Scientist: The target is a tautomerase family protein from Bacteroidota.

Target sequence: MVEELTTIALKIEGLPDTDFVRSTAWTYIHEYEAENVFKGGRPQNANGITVEISVFKGGLDFDRKGKLIESFTHVIQKNTQNRMPIYILIKEFETEDWGVLGKRITLDELFNPTHTKPI

Our starting design is a 92-residue minibinder: LERLLKFLKNKLSDDDFDGMLAMMVMDPAAAIIAIAEIIREARENGEISEEEYEKLKEELKEMFKIFIKASMFIHIHEHSSSSSSSRRRRQQ

Backbone model:
Amino acid sequence: MVEELTTIALKIEGLPDTDFVRSTAWTYIHEYEAENVFKGGRPQNANGITVEISVFKGGLDFDRKGKLIESFTHVIQKNTQNRMPIYILIKEFETEDWGVLGKRITLDELFNPTHTKPI
Amino acid sequence: LERLLKFLKNKLSDDDFDGMLAMMVMDPAAAIIAIAEIIREARENGEISEEEYEKLKEELKEMFKIFIKASMFIHIHEHSSSSSSSRRRRQQ
Repeated sequence: MVEELTTIALKIEGLPDTDFVRSTAWTYIHEYEAENVFKGGRPQNANGITVEISVFKGGLDFDRKGKLIESFTHVIQKNTQNRMPIYILIKEFETEDWGVLGKRITLDELFNPTHTKPI
Repeated sequence: LERLLKFLKNKLSDDDFDGMLAMMVMDPAAAIIAIAEIIREARENGEISEEEYEKLKEELKEMFKIFIKASMFIHIHEHSSSSSSSRRRRQQ
């Protein structure tokens, strides 16, 4: 399932299926007991899946987001029981809102970490 | 990317180069940061010309652009009620 989700995401984005590109797609599975999931403040005694997909802005347009929702839903349905609600949420982030090792990653910071203006 | 890998192979020991290749797959963001530092240090030490430095920077910029476009974090939240999961049924 996870392998298939990764492959179809790369295809929708129009990206080459290389080891480097695949390594940028991380998947986390969170399993919950139904009594620990609440709708309207009440426990749910039913199966369900919610998927949150975080990407950087500019990689997906309106049509590609629609394809991502449809394709992920299809892959998940193939690998789970029928008639389960599947929710897909797509979130977009600015690159300056991403910290790695305590730093924002920008091209300028990568090459000029001690300088604030061009040469 | 061919120029960048050739530079790293010549700059680093065989073990450090293999470690860098592994990092590119295990932690691509950290790899990009480390490569930028190696290129910058080589220029500061006079090991490469300004022309070589600019060419290596352009290849790293392309790697960074691919990384930004490709990055995707997927959280799958699953919940199940009284499922037929054999693991839960074996507990007494």

Where does it sit?

Colleague: The binder's strand pairs with target strands on either side, around W26–Y32 and T50–S54, while its helices cover the target's F20, W98 and I105–F111. Every structure and outcome here is computed, and however believable, none is measured.

Scientist: Each step swaps binder residues in the working design, the best so far. Take K57E+F64D+F67L. In the fourth helix, K57 touches target F111, F64 touches I105, L107 and L110, and F67 touches F20, T24 and W98.

Colleague: That is a large predicted loss, with no reliable placement of the binder. Putting aspartate against a hydrophobic patch is probably costly, though all three swaps may contribute.

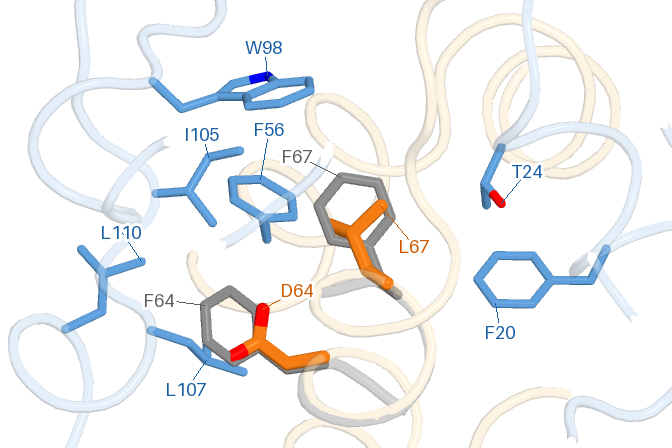
F64D and F67L near target F20, W98 and L110, with old side chains gray, new ones orange and target residues blue. Throughout, dashed lines are the polar contacts of just the one model drawn; the text goes by what most predictions agree on, which may be fewer bonds.

Scientist: What about P28Q+I76Y+H77W? P28 rests against target F20, S23 and T24. On the strand, I76 meets target T27 and V51, and H77 hydrogen-bonds to Y32 and E52.

Colleague: It scores far below the start, and its position is uncertain. Larger rings may crowd the paired strands, and tryptophan is unlikely to reproduce histidine's bonds.

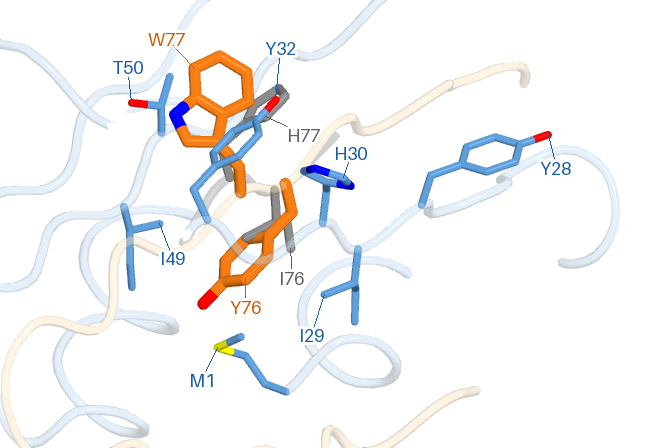
H77W and I76Y beside target Y28, H30, Y32 and T50.

Scientist: And F67W+A70S? F67 lies among target F20, T24 and W98, and A70's backbone bonds to T24.

Colleague: The prediction is essentially unchanged, so the start stays. Tryptophan also reaches target I105, and serine adds a hydrogen bond to T24. Both seem to fit without a net benefit.

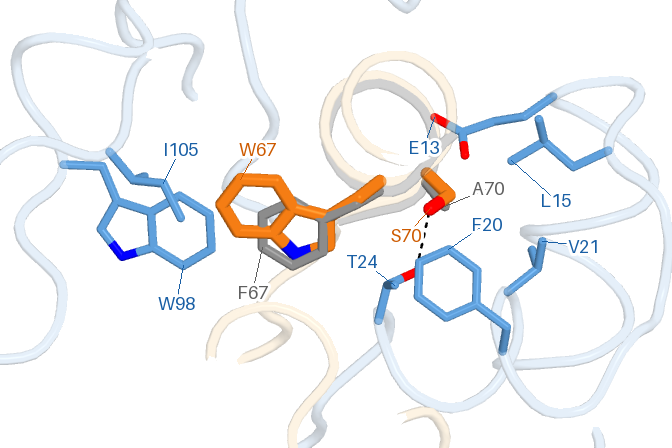
F67W and A70S near target F20, T24, W98 and I105.

Scientist: Consider V25F+F64N+I76L. V25 touches target D19 and bonds to S23 through its backbone, F64 covers the L107 patch, and I76 meets T27 and V51.

Colleague: This is expected to reduce affinity, and no dependable arrangement emerges. Asparagine, like aspartate, may be too small and polar to replace the ring at 64, but it isn't tested alone.

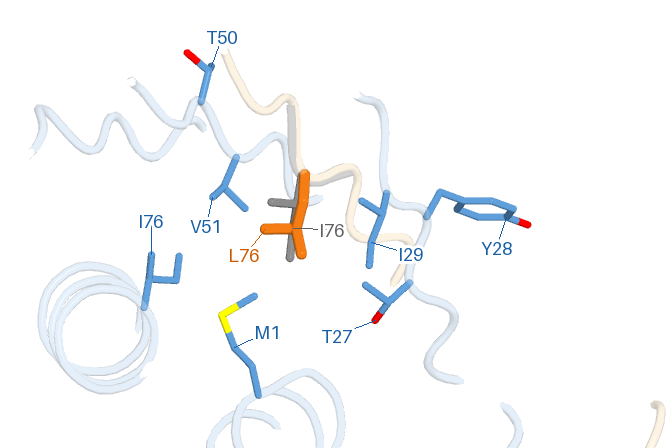
I76L among target T27, Y28 and V51.

Scientist: How does I74Q+R87W+R88Y fare? Strand residue I74 touches target T27 and F72. In the tail, R87 has no lasting partner and R88 forms a salt bridge with target E33.

Colleague: It scores level with the start and isn't kept. Glutamine preserves the strand pairing and both neighbors. The new rings reach target I29, and binder R89 pairs with target E31, perhaps offsetting the lost bridge.

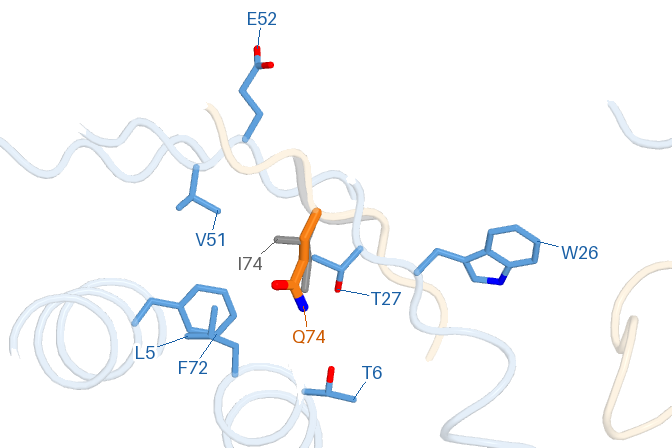
I74Q near target W26, T27 and F72.

Scientist: Then I66L+F73M+H75K? I66 touches target F20, F73 lies against W26 and W98, and H75 touches Y28 and hydrogen-bonds to H30.

Colleague: There is no real predicted change, so we keep the start. Leucine extends to target P16 and V21. Methionine and lysine both lean on Y28, giving up the other side-chain contacts but retaining the backbone bonds, which may matter more here.

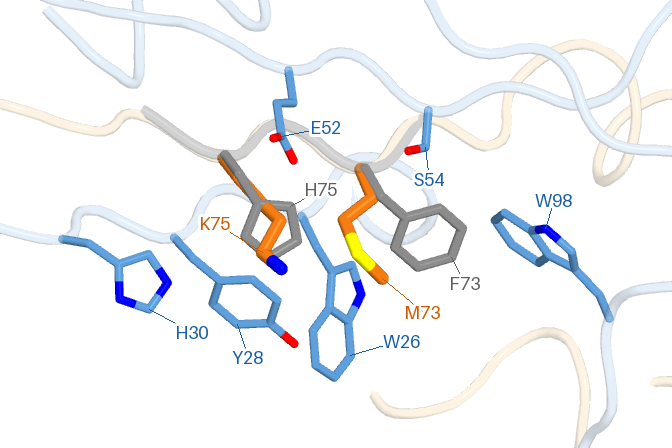
F73M and H75K beside target W26, Y28, H30 and W98.

Scientist: What happens with I32Q+A70N+H79N? I32 touches target L110, A70 bonds to T24, and H79, at the strand's end, contacts Y32, V37 and A46–G48.

Colleague: Predicted affinity falls sharply, and the complex cannot be modelled with confidence. Polar amides may suit the hydrophobic surroundings at L110 and V37 poorly, and asparagine could be too large at 70.

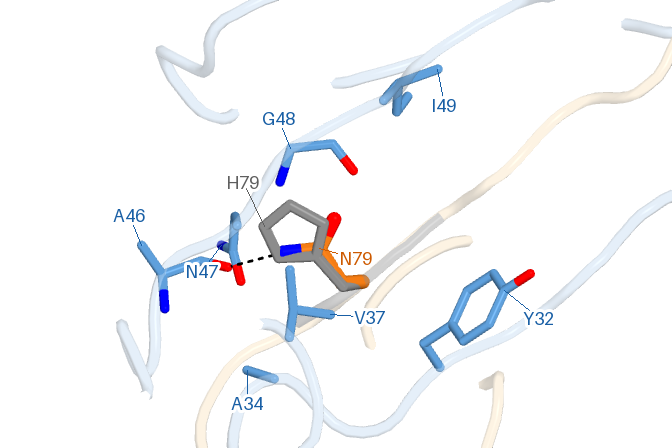
H79N near target Y32, V37 and G48.

Scientist: And P28R+I32V+S82T? P28 nestles by target F20, S23 and T24, I32 meets L110, and S82 has no regular contact.

Colleague: This scores well below the start, with no trustworthy docking. Both long, polar replacements for P28 appear in large losses, suggesting limited room, though neither comes alone.

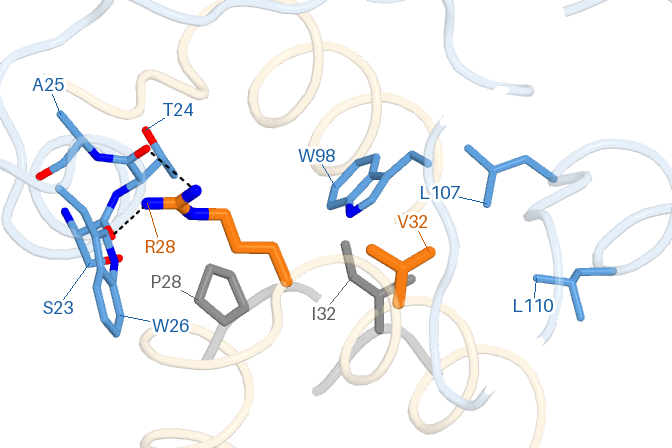
P28R and I32V near target S23, T24 and L110.

Scientist: Take M26Q+A36S+F73T. M26 grazes target W26, A36 touches L110, and F73 lies against W26 and W98.

Colleague: That is a predicted gain, and it becomes the working design. Glutamine and serine keep the old contacts, while threonine shifts to target Y28 and stays backbone-paired with S54. Its branched side chain favors strands, which may help, but the contacts don't single out a cause.

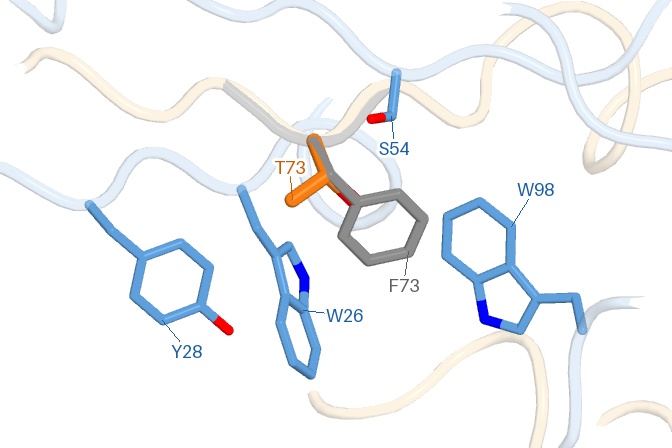
F73T among target W26, Y28, S54 and W98.

Scientist: What about F64Y+I74V+H79V? F64 covers target I105–L107 and L110, I74 meets T27 and F72, and H79 now touches V37 and G48.

Colleague: It is expected to enhance affinity greatly, so all three carry forward. Tyrosine keeps a ring on the patch and hydrogen-bonds to target I105's backbone. V74 retains its contacts, V79 touches target A34 and V37, and binder S80 pairs with Y32. The added bonds and strand-favoring valines plausibly help, but the credit is shared.

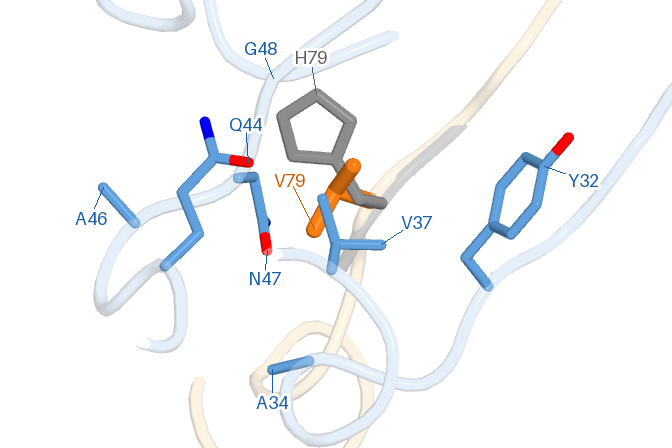
H79V near target A34, V37 and G48.

Scientist: How about R40L+I68F+T73I? R40 bonds to target L110's backbone and touches P113, I68 meets F56 and T95, and T73 touches Y28.

Colleague: It ties with the working design, which stays. Leucine trades the bond for contact with target F111, phenylalanine reaches G58 and G59, and isoleucine adds W98. Other contacts come and go, so extra hydrophobic bulk apparently buys little.

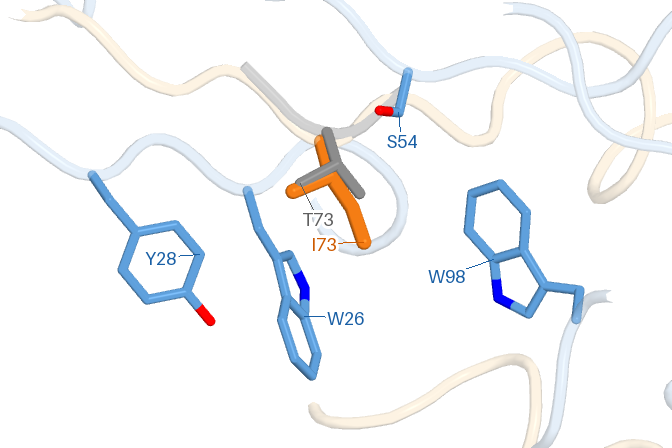
T73I beside target Y28 and W98.

Scientist: And I66F+V74Q? I66 touches target F20, and V74 meets T27 and F72.

Colleague: The predicted loss is large. Phenylalanine leaves F20 for target P16, and binder A70 no longer rests against T24. Glutamine keeps its contacts and was tolerated earlier, so I suspect the ring at 66, although the surrounding design has changed since then.

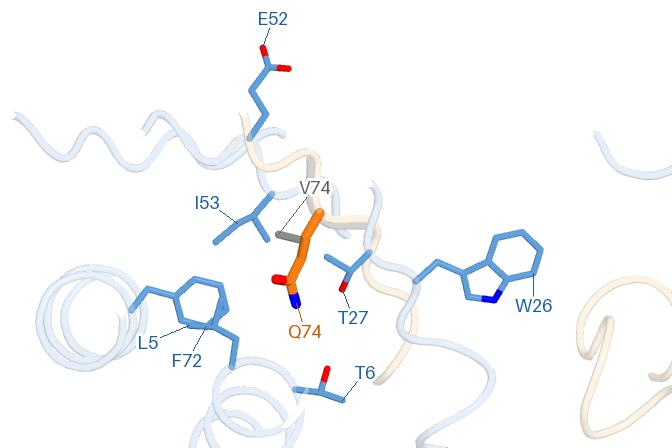
V74Q near target W26, T27 and F72.

Scientist: Consider L60Y+A70L+V79I. L60 touches target F111, A70 sits against L15 and T24, and V79 meets A34 and V37.

Colleague: Affinity is expected to drop steeply. Tyrosine adds target L107 and isoleucine adds G48. Leucine reaches A9, L10 and V21 but loses the T24 bond, while binder I32 and Y64 lose their contacts with L110 and I105, respectively. Bulk at 70 may displace the helices, consistent with serine being tolerated and asparagine appearing in a loss.

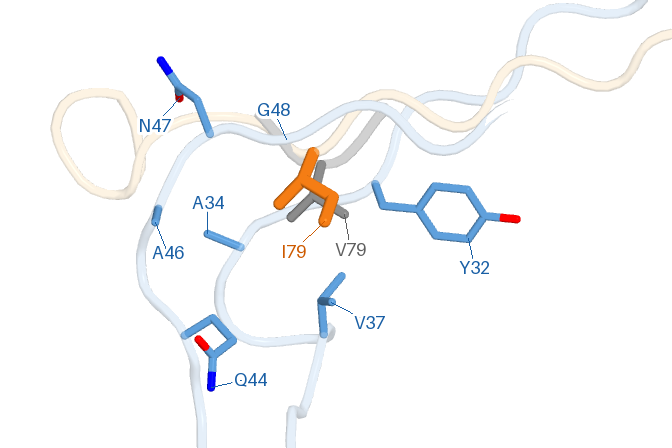
V79I near target A34, V37 and G48.

Scientist: What does A30S+S82N+R90E do? A30 just brushes target L101, and S82 and R90 have no persistent partners.

Colleague: It scores about the same and is set aside. Serine skims target V100 and L101, and the tail positions remain free, probably too peripheral to matter.

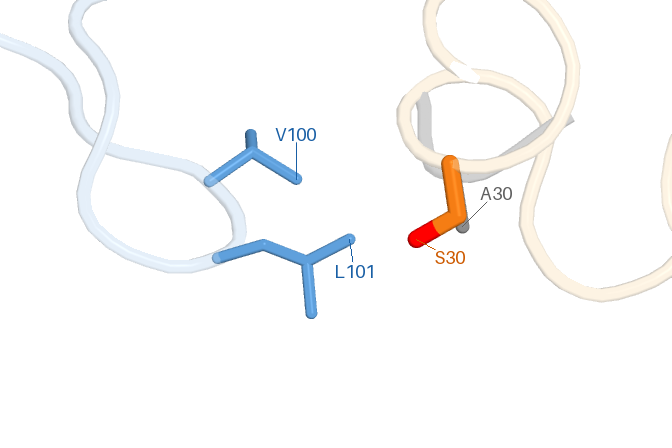
A30S beside target V100 and L101.

Scientist: And I76M+S83H+R90K? Binder I76 meets target T27 and V51, while S83 and R90 make no sustained contact.

Colleague: Predicted affinity holds steady, and the working design stands. Methionine keeps the strand pairing and V51, leaves T27, and reaches M1 and the target's own I76. Its flexibility may let it fit where tyrosine and leucine, both part of losses, might not.

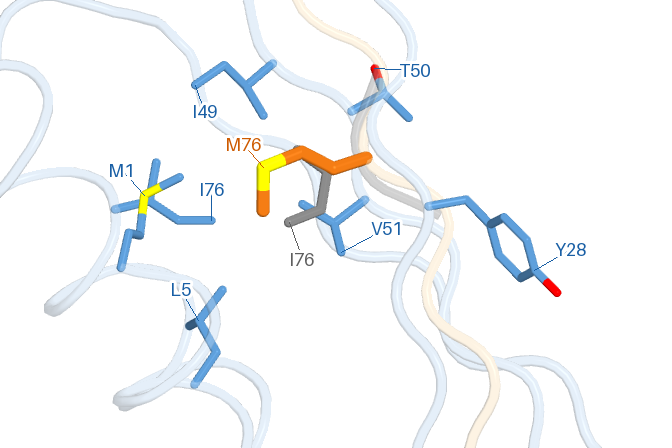
Binder I76M near target M1, V51 and I76.

Scientist: Then I66L+S83F? I66 touches target F20, and S83 is still free.

Colleague: This scores above the working design and replaces it. Leucine contacts target F20 and V21, while phenylalanine only grazes E33. Binder D27 gains target W26, F67 gains F20, and K69 is no longer near the similarly charged target R64. Leucine may seat the helix better, though its earlier combination was neutral and F83 could contribute.

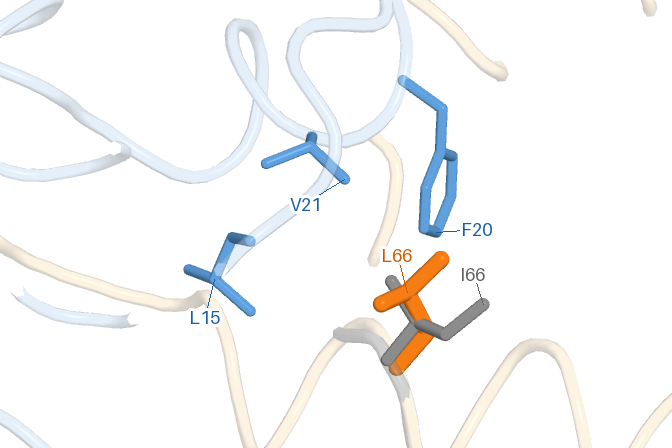
I66L beside target L15, F20 and V21.

Scientist: What about A29V+K57R? A29 touches target V100, and K57 touches F111.

Colleague: That is expected to reduce affinity substantially. Arginine keeps F111, and valine adds target W98, but binder M24, D27 and P28 lose contacts with S23, W26 and T24, respectively. The larger side chain at 29 may lift this stretch away.

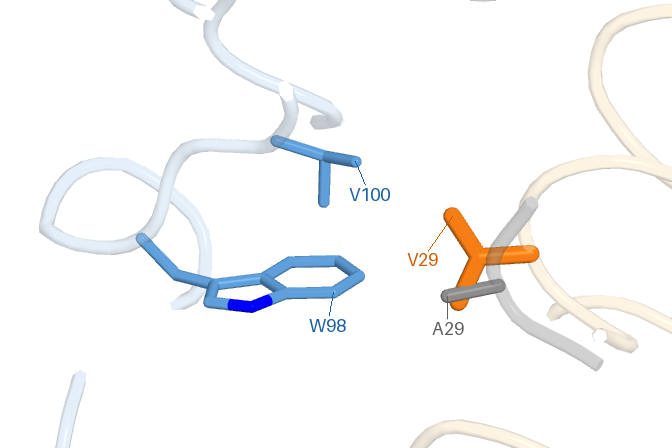
A29V near target W98 and V100.

Scientist: And A29Q+I39L+L66Q? A29 meets target V100, I39 lightly touches F111, and L66 lies against F20 and V21.

Colleague: It scores far below the working design. Q29 hydrogen-bonds to target W98, but binder F67 loses that partner, and L39 has no stable contact. Q66 keeps its neighbors, though an amide probably suits them poorly. Crowding at 29 would also fit the valine result.

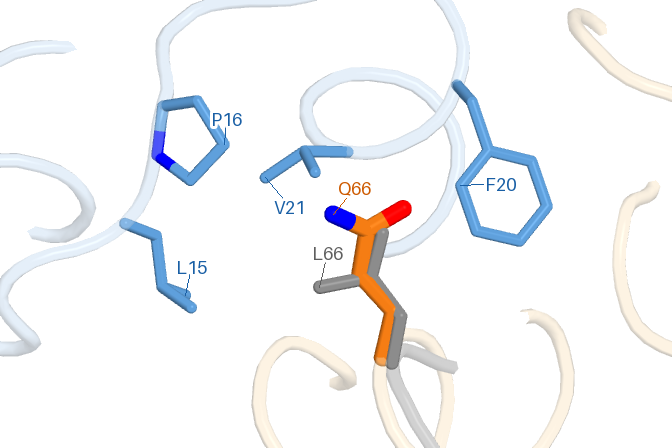
L66Q near target F20 and V21.

Scientist: Which design comes out best overall?

Colleague: The one carrying M26Q+A36S+F64Y+I66L+F73T+I74V+H79V+S83F. It scores far above the start, with a confidently predicted interface.

Its sequence is: LERLLKFLKNKLSDDDFDGMLAMMVQDPAAAIIAISEIIREARENGEISEEEYEKLKEELKEMYKLFIKASMTVHIHEVSSSFSSSRRRRQQ

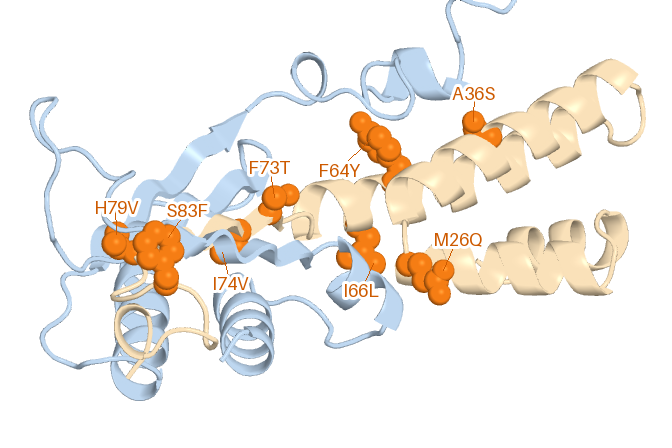
The final complex, with the target pale blue, the binder pale orange and side chains that differ from the start as orange spheres.

Scientist: So what does this target want from a binder?

Colleague: The predictions favor a binder strand, roughly 72–80, held by backbone bonds between the target's strands. Along it, they favor compact, branched residues at 73, 74 and 79, isoleucine or methionine at 76, and histidine at 77 bonding to target Y32 and E52.

On the helices, they favor tyrosine at 64, covering target I105–L110 while bonding to its backbone, leucine at 66 against F20 and V21, and an aromatic at 67 by W98. P28 and I32 are worth retaining, as are small residues at 29 and 70. The tail seems permissive.

They disfavor small polar residues at 64, phenylalanine or glutamine at 66, large rings at 76 and 77, and added bulk at 28, 29 or 70. Every swap comes in combination, so these preferences are inferences, and real binding remains unknown.